# A nanobody against a thiamine phosphate synthase/TenI domain-containing protein

Our target is a thiamine phosphate synthase/TenI domain-containing protein from Lachnospiraceae.

Target sequence: MIAVSNRHYFDGEPDPEAAFLNGIRHILLKAPRALILREKDLSPEAYALLAQKVLSLSTEIPIILHSFPQVAQQLGVKRIHLPLPLLQQMADTSDPLLSFFSLIGTSVHSVSDAETAVSCGAAYCLAGNIFETQCKIGLPGRGLAFLREVSERVRIPVYGIGGVNEENLPQLLNAGAAGGCMMSGFCRDLISSTQPDLPSQSTPL

Starting nanobody, numbered sequentially along the chain: QVQLVESGGGLVQAGGSLRLSCAASGSISRYLLVGWYRQAPGKQRELVAAITRAGGIRYADSVKGRFTLSRDNAKNTVYLQMNSLKPEDTAVYYCNVTDFREYWGQGTQVTVSS

Every structure and binding effect here is a computational prediction, with no experimental measurement behind it.

## The binder's loops and their partners

We begin with F100Y/E102Q, in the binder's CDR3. F100 nestles among target I2, A34, P62, I64, L103, Y124 and Y159, and its backbone hydrogen-bonds to target R79. Binder E102 forms a salt bridge with that same arginine. This mutant comes out far behind the parent in the prediction, with no reliable placement on the target. Burying a hydroxyl in a greasy pocket may be costly, and so may losing the charge pair.

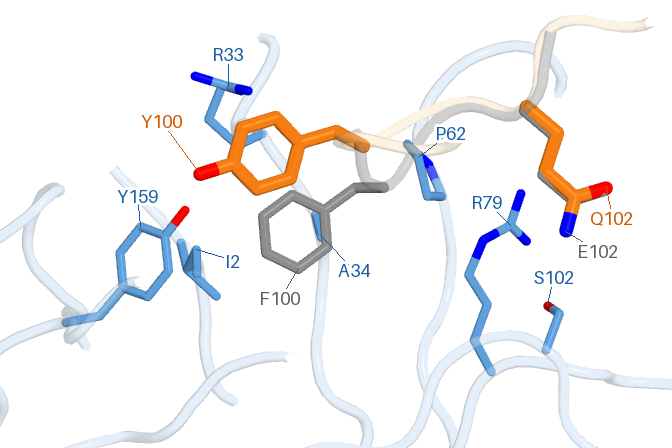
F100Y/E102Q overlaid on the parent's pose near target I2, P62, R79 and Y159, with old side chains gray, new ones orange and target residues blue. These views use one predicted model apiece and draw its polar contacts as dashes; the text follows the consensus of the predictions, so the two can differ.

Now take T52Y/R53N, in CDR2. Binder T52 rests against target A123, and binder R53 against P157, both in target loops. The prediction puts the pair a long way behind, and the binding mode becomes uncertain. Tyrosine may be too large for the threonine's place, although we cannot separate its effect from the asparagine's.

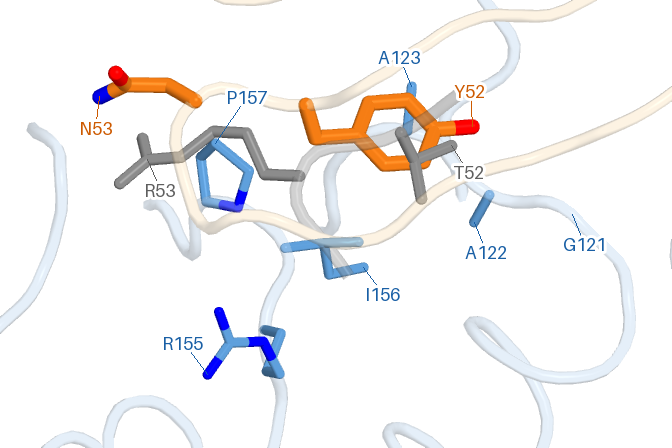
T52Y/R53N beside target A123, R155 and P157.

In R53E/D99W, we replace the binder arginine lying on target P157 and the CDR3 aspartate that pairs with target R33. Again the mutant trails badly in the prediction. We have no dependable complex to inspect, but tryptophan cannot make that salt bridge and might crowd the neighboring pocket.

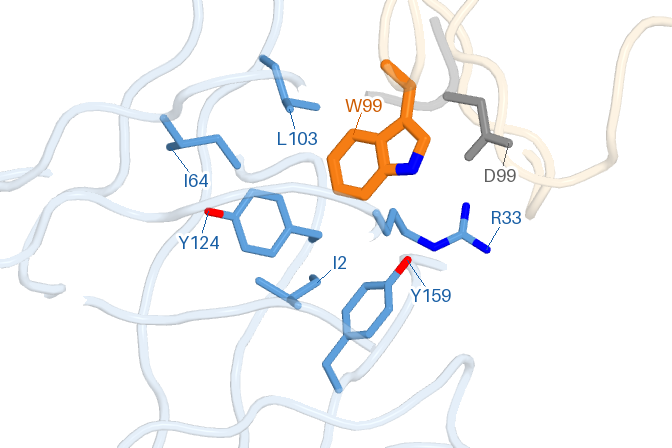
D99W near target I2, R33, L103 and Y124.

F100G/R101G removes two CDR3 side chains: the pocket's phenylalanine, and an arginine that touches target P62 and holds target E60 through both its charge and its backbone. The parent stays far ahead in the prediction, and the mutant finds no settled position. Glycines would leave the pocket empty and probably loosen the loop too.

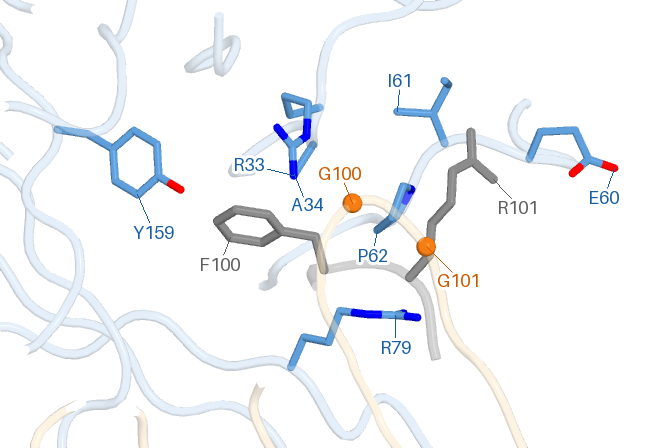
F100G/R101G overlaid on the parent's pose, with target A34, E60, P62 and Y159.

What about L33Y/T52F? Binder L33, in CDR1, touches target L103 and A123, sharing the alanine with binder T52. This combination falls well behind in the prediction and cannot be placed with confidence. Two aromatic rings converging on one small patch may simply hold the proteins apart.

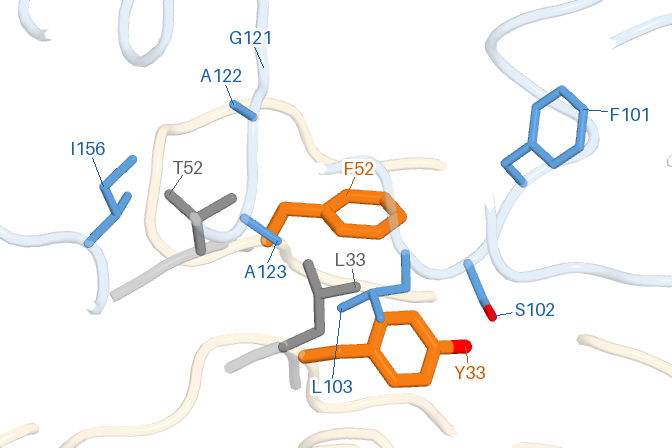
L33Y/T52F facing target S102, L103 and A123.

## The pocket around binder position 100

T52P/F100Y changes the binder's contact with target A123 and adds a hydroxyl to the ring in the pocket. It comes out far behind in the prediction, its orientation unresolved. Proline could distort CDR2. We have also now seen F100Y with two different partners, which casts some suspicion on the tyrosine.

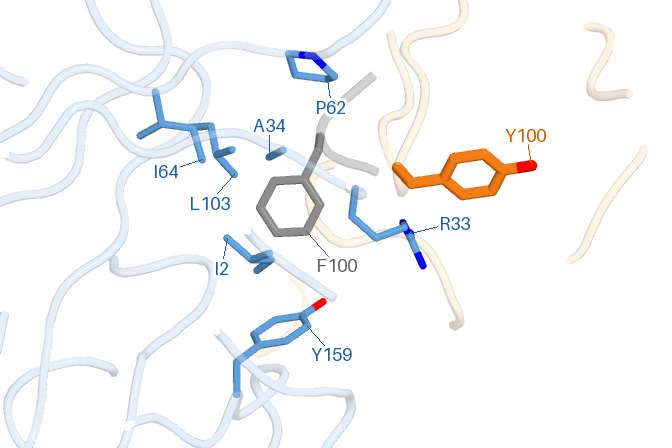
F100Y overlaid on the parent's pose among target I2, A34, I64 and Y159.

With L33G/F100I, we alter two binder side chains that both lean on target L103. The predicted setback is large, and no clear pose emerges. Isoleucine is hydrophobic, but its shorter, branched shape may fill the pocket poorly, while glycine gives up the leucine's packing altogether.

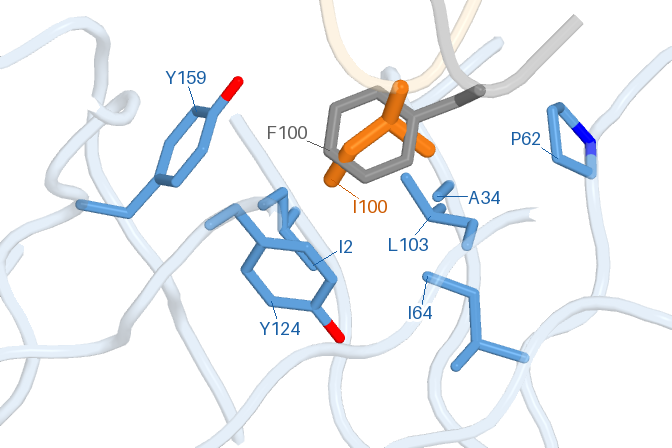
F100I among target I2, I64, L103 and Y124.

T52I/F100D replaces the binder threonine beside target A123 and, once more, the pocket's phenylalanine. The prediction leaves it far behind the parent, without a trustworthy arrangement. Aspartate is the likelier problem, since a charge gives up favorable contact with water on entering a nonpolar site.

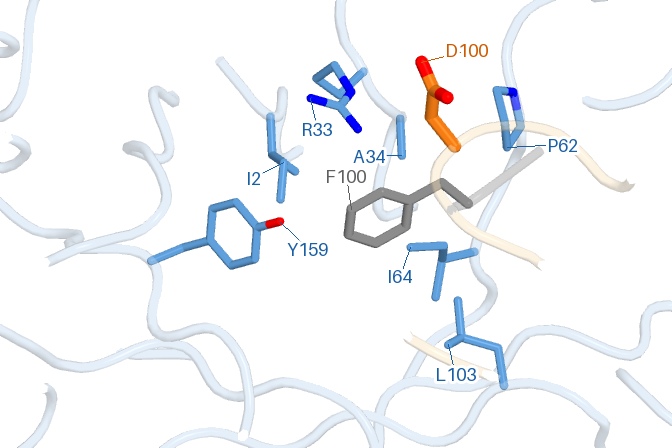
F100D overlaid on the parent's pose near target A34, I64, L103 and Y159.

F100Y/R101H changes the pocket residue together with the binder arginine that holds target E60. Here too the mutant lands far behind in the prediction, and its docking is uncertain. Beyond the tyrosine's hydroxyl, histidine is shorter than arginine and mostly neutral, so it probably makes a poor partner for the glutamate.

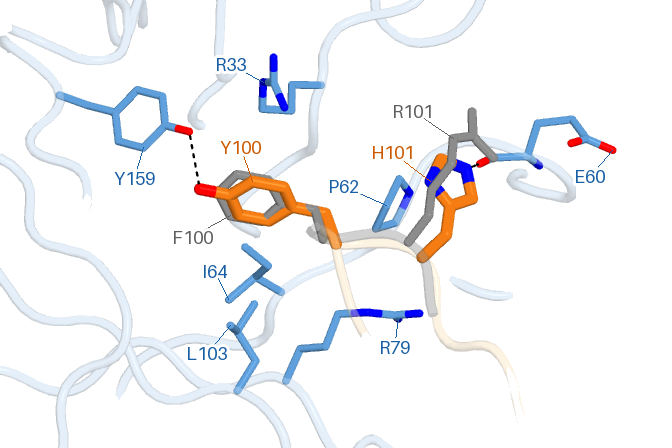
F100Y/R101H with target E60, P62, I64 and Y159.

## The pocket's rim and the CDR2 surface

Consider L32V/T52R. Binder L32, in CDR1, lies across target L103, Y124 and P157, while binder T52 meets A123. The parent keeps a wide lead in the prediction, and the mutant has no well-defined pose. Valine may fall short of the leucine's partners, and arginine may not fit beside the alanine.

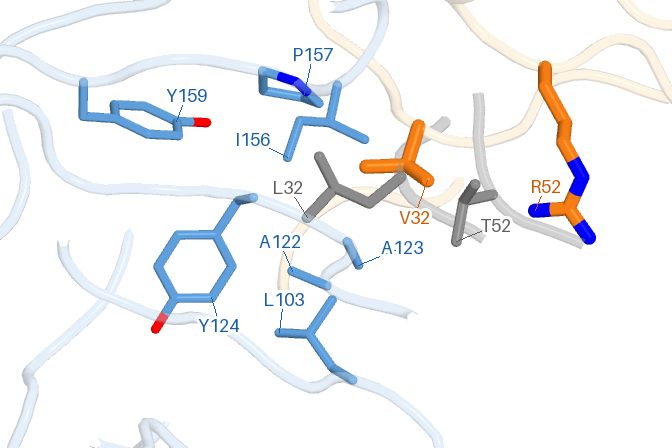
L32V/T52R near target L103, A123, Y124 and P157.

T52K/R101L puts a positive charge at the binder's contact with target A123 and removes the one facing target E60. This mutant finishes far behind in the prediction, with no convincing complex. Leucine cannot replace the arginine's polar bonds, and lysine may be ill suited to a small nonpolar contact.

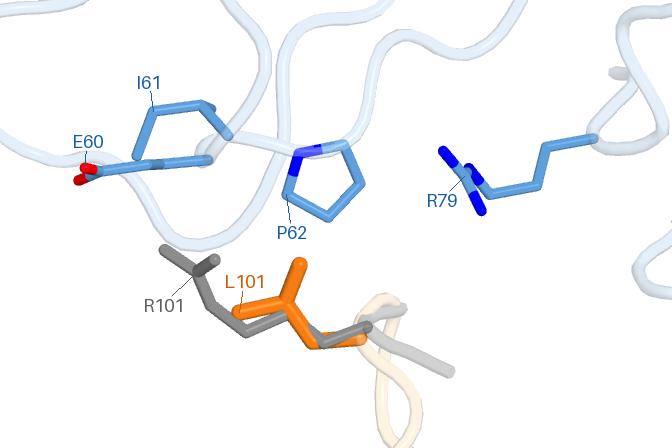
R101L beside target E60, I61 and P62.

In R53E/R58K, two CDR2 arginines change. Binder R53 touches target P157, and binder R58 hydrogen-bonds to the backbone of target L98, F101 and S102, around the end of a helix. The prediction places the mutant well behind and cannot position it reliably. Lysine keeps the charge, but probably cannot span those backbone groups as arginine's broad tip does. The glutamate may contribute as well.

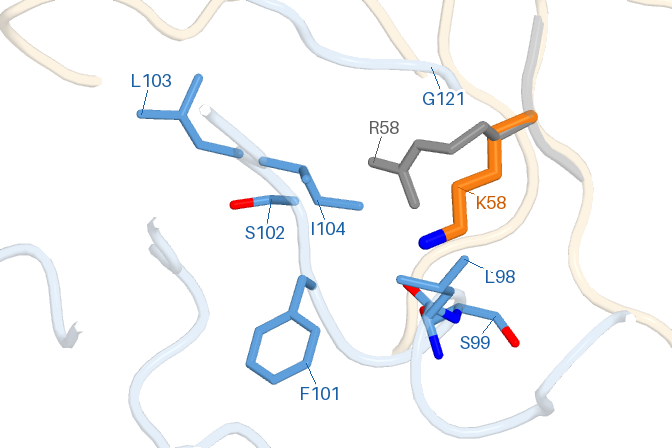
R58K overlaid on the parent's pose near target L98, F101 and S102.

D99G/F100H takes us back to CDR3, replacing the binder's salt bridge to target R33 and the ring in the pocket. It comes out a long way behind in the prediction, and its placement is doubtful. Histidine is aromatic but smaller and more polar, so it may suit the pocket poorly, especially next to a flexible glycine.

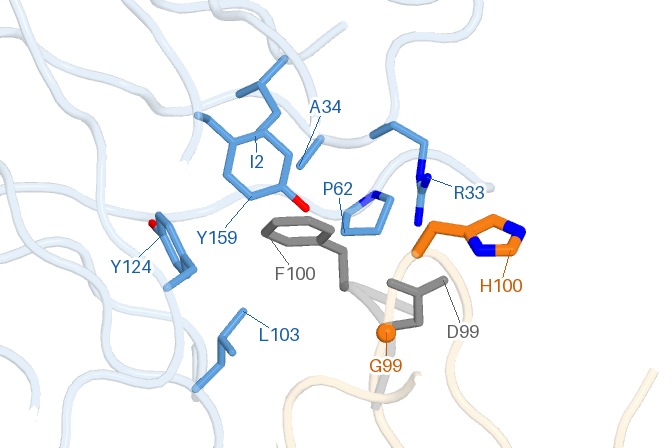
D99G/F100H overlaid on the parent's pose, with target R33, A34, L103 and Y159.

Next is R53Q/G55D, in CDR2. Binder R53 rests on target P157, and binder G55 makes no lasting contact. This mutant comes out ahead in the prediction and becomes the parent. Binder Q53 keeps the proline contact and adds a backbone hydrogen bond with target R155, while binder D55 forms a salt bridge to R155. Removing a positive charge near that arginine and adding a negative one plausibly improves the match. The credit belongs to the pair, and the earlier R53E mutants, with their other substitutions, cannot tell us whether charge alone matters.

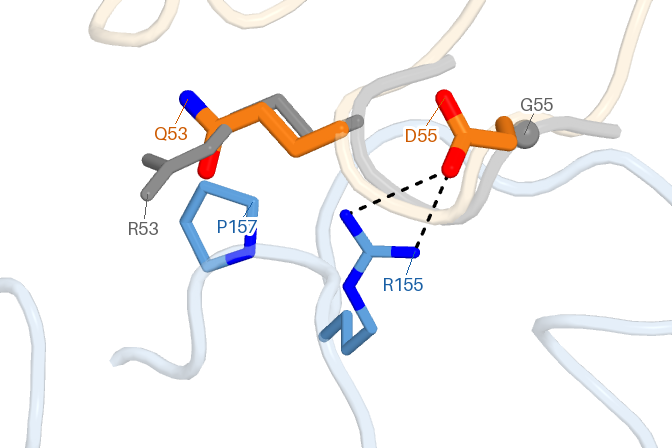
R53Q/G55D beside target R155 and P157.

On this parent we try L32R/R58V. Binder L32 now touches target L103 and P157, and binder R58 still holds the backbone of target L98, F101 and S102. The mutant drops far behind in the prediction, leaving no credible pose. Valine's side chain cannot donate hydrogen bonds, and arginine brings charge to a hydrophobic patch, so either could be responsible.

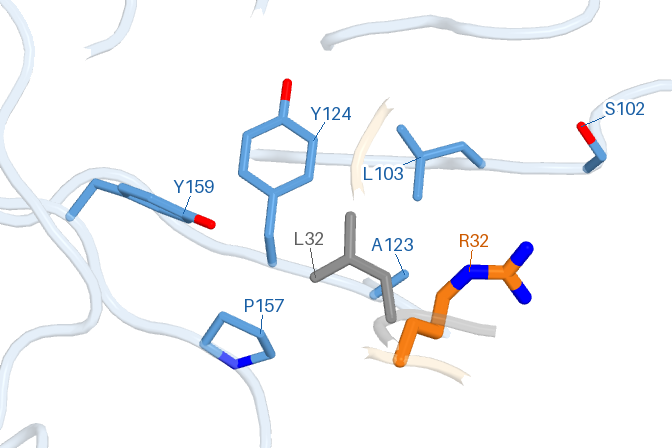
L32R near target L103, Y124 and P157.

L33V/G56T shortens the binder leucine on target L103 and A123 and gives a side chain to a CDR2 glycine with no stable partner. The prediction puts it ahead, and we carry both substitutions forward. Binder V33 only grazes target S102, L103 and A123, while binder T56 hydrogen-bonds to the backbone of V118, in a target helix. Elsewhere, the binder's framework L47 gains contact with target S99. Binder Y37 and R58 lose their hydrogen bonds to target S102, and binder F100 loses its backbone bond to target R79. The threonine may supply a useful anchor, or the smaller valine may let the binder settle differently.

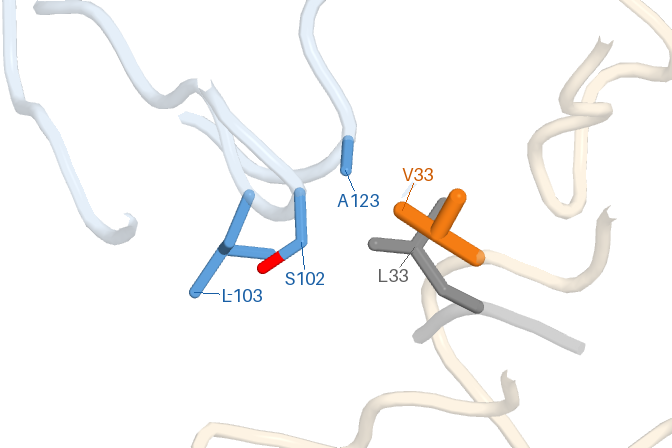
L33V facing target S102, L103 and A123.

## CDR3 and the target's charged residues

Now we make D99E/E102Q. In the current parent, binder D99 hardly reaches target R33. Binder E102 lies against target K78 and S102, hydrogen-bonds to the serine and pairs with target R79. The two designs come out about level in the prediction, so the parent stays. Binder E99 makes a salt bridge to target R33, binder Q102 keeps only the serine hydrogen bond, and binder F100 regains its backbone bond to target R79. Gains and losses may cancel. Since E102Q is tolerated here, F100Y looks the likelier cause of our opening result, although the background differs.

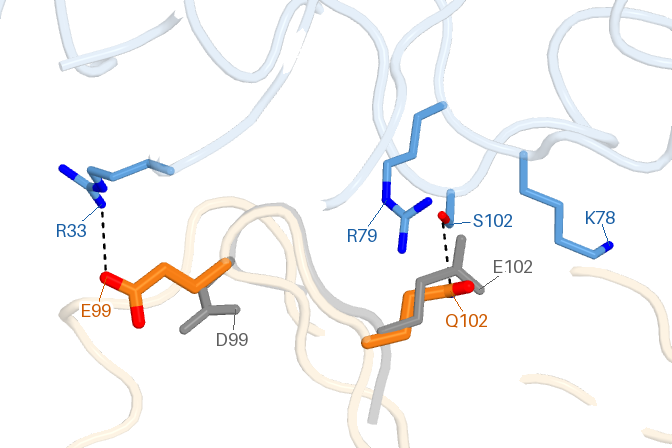
D99E/E102Q with target R33, K78, R79 and S102.

F100D/R101F changes the binder's pocket residue, which now also touches target R33, and the arginine that meets target P62 and the E60 backbone. The prediction has it far behind, with no secure placement. A ring one position along probably cannot make up for a charge in the pocket.

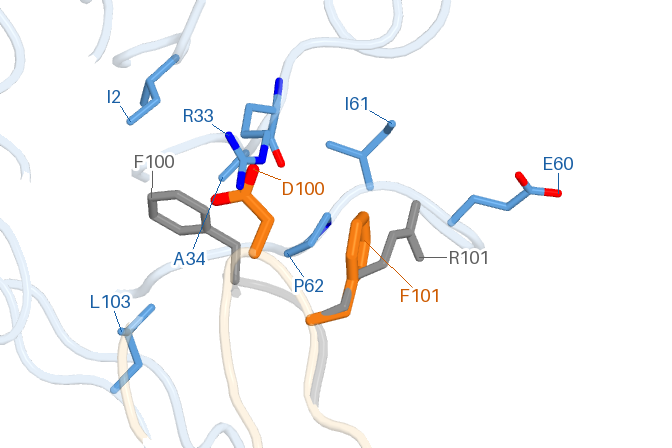
F100D/R101F overlaid on the parent's pose near target I2, R33, E60 and P62.

## What this target asks of a binder

The best design overall is L33V/R53Q/G55D/G56T, which comes out far ahead of the starting nanobody in the prediction and has a confidently modelled interface.

Final sequence: QVQLVESGGGLVQAGGSLRLSCAASGSISRYLVVGWYRQAPGKQRELVAAITQADTIRYADSVKGRFTLSRDNAKNTVYLQMNSLKPEDTAVYYCNVTDFREYWGQGTQVTVSS

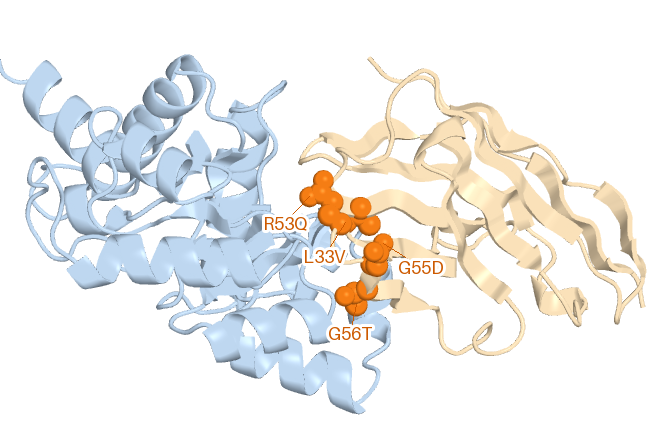
The final complex, with the target pale blue, the binder pale orange and side chains that differ from the start as orange spheres.

The predictions favor phenylalanine at binder position 100, filling the largely hydrophobic pocket formed mainly by target strands. They favor keeping binder L32 against target L103 and P157, a compact T52 against target A123, and arginines at binder positions 58 and 101 to hydrogen-bond with the target's backbone. Every mutant that altered one of these falls far behind, though each carries a second substitution, so no position is proven essential.

The predicted gains come around this core. Binder Q53 and D55 together suit target P157 and R155, and a smaller V33 works alongside a T56 that reaches the V118 backbone. Binder positions 99 and 102 allow some latitude, with an acid paired to either target R33 or R79 serving about equally well.

What the predictions argue against is a polar, charged or smaller residue in the pocket, bulky side chains crowding target A123, and giving up the arginines that grip the target's backbone.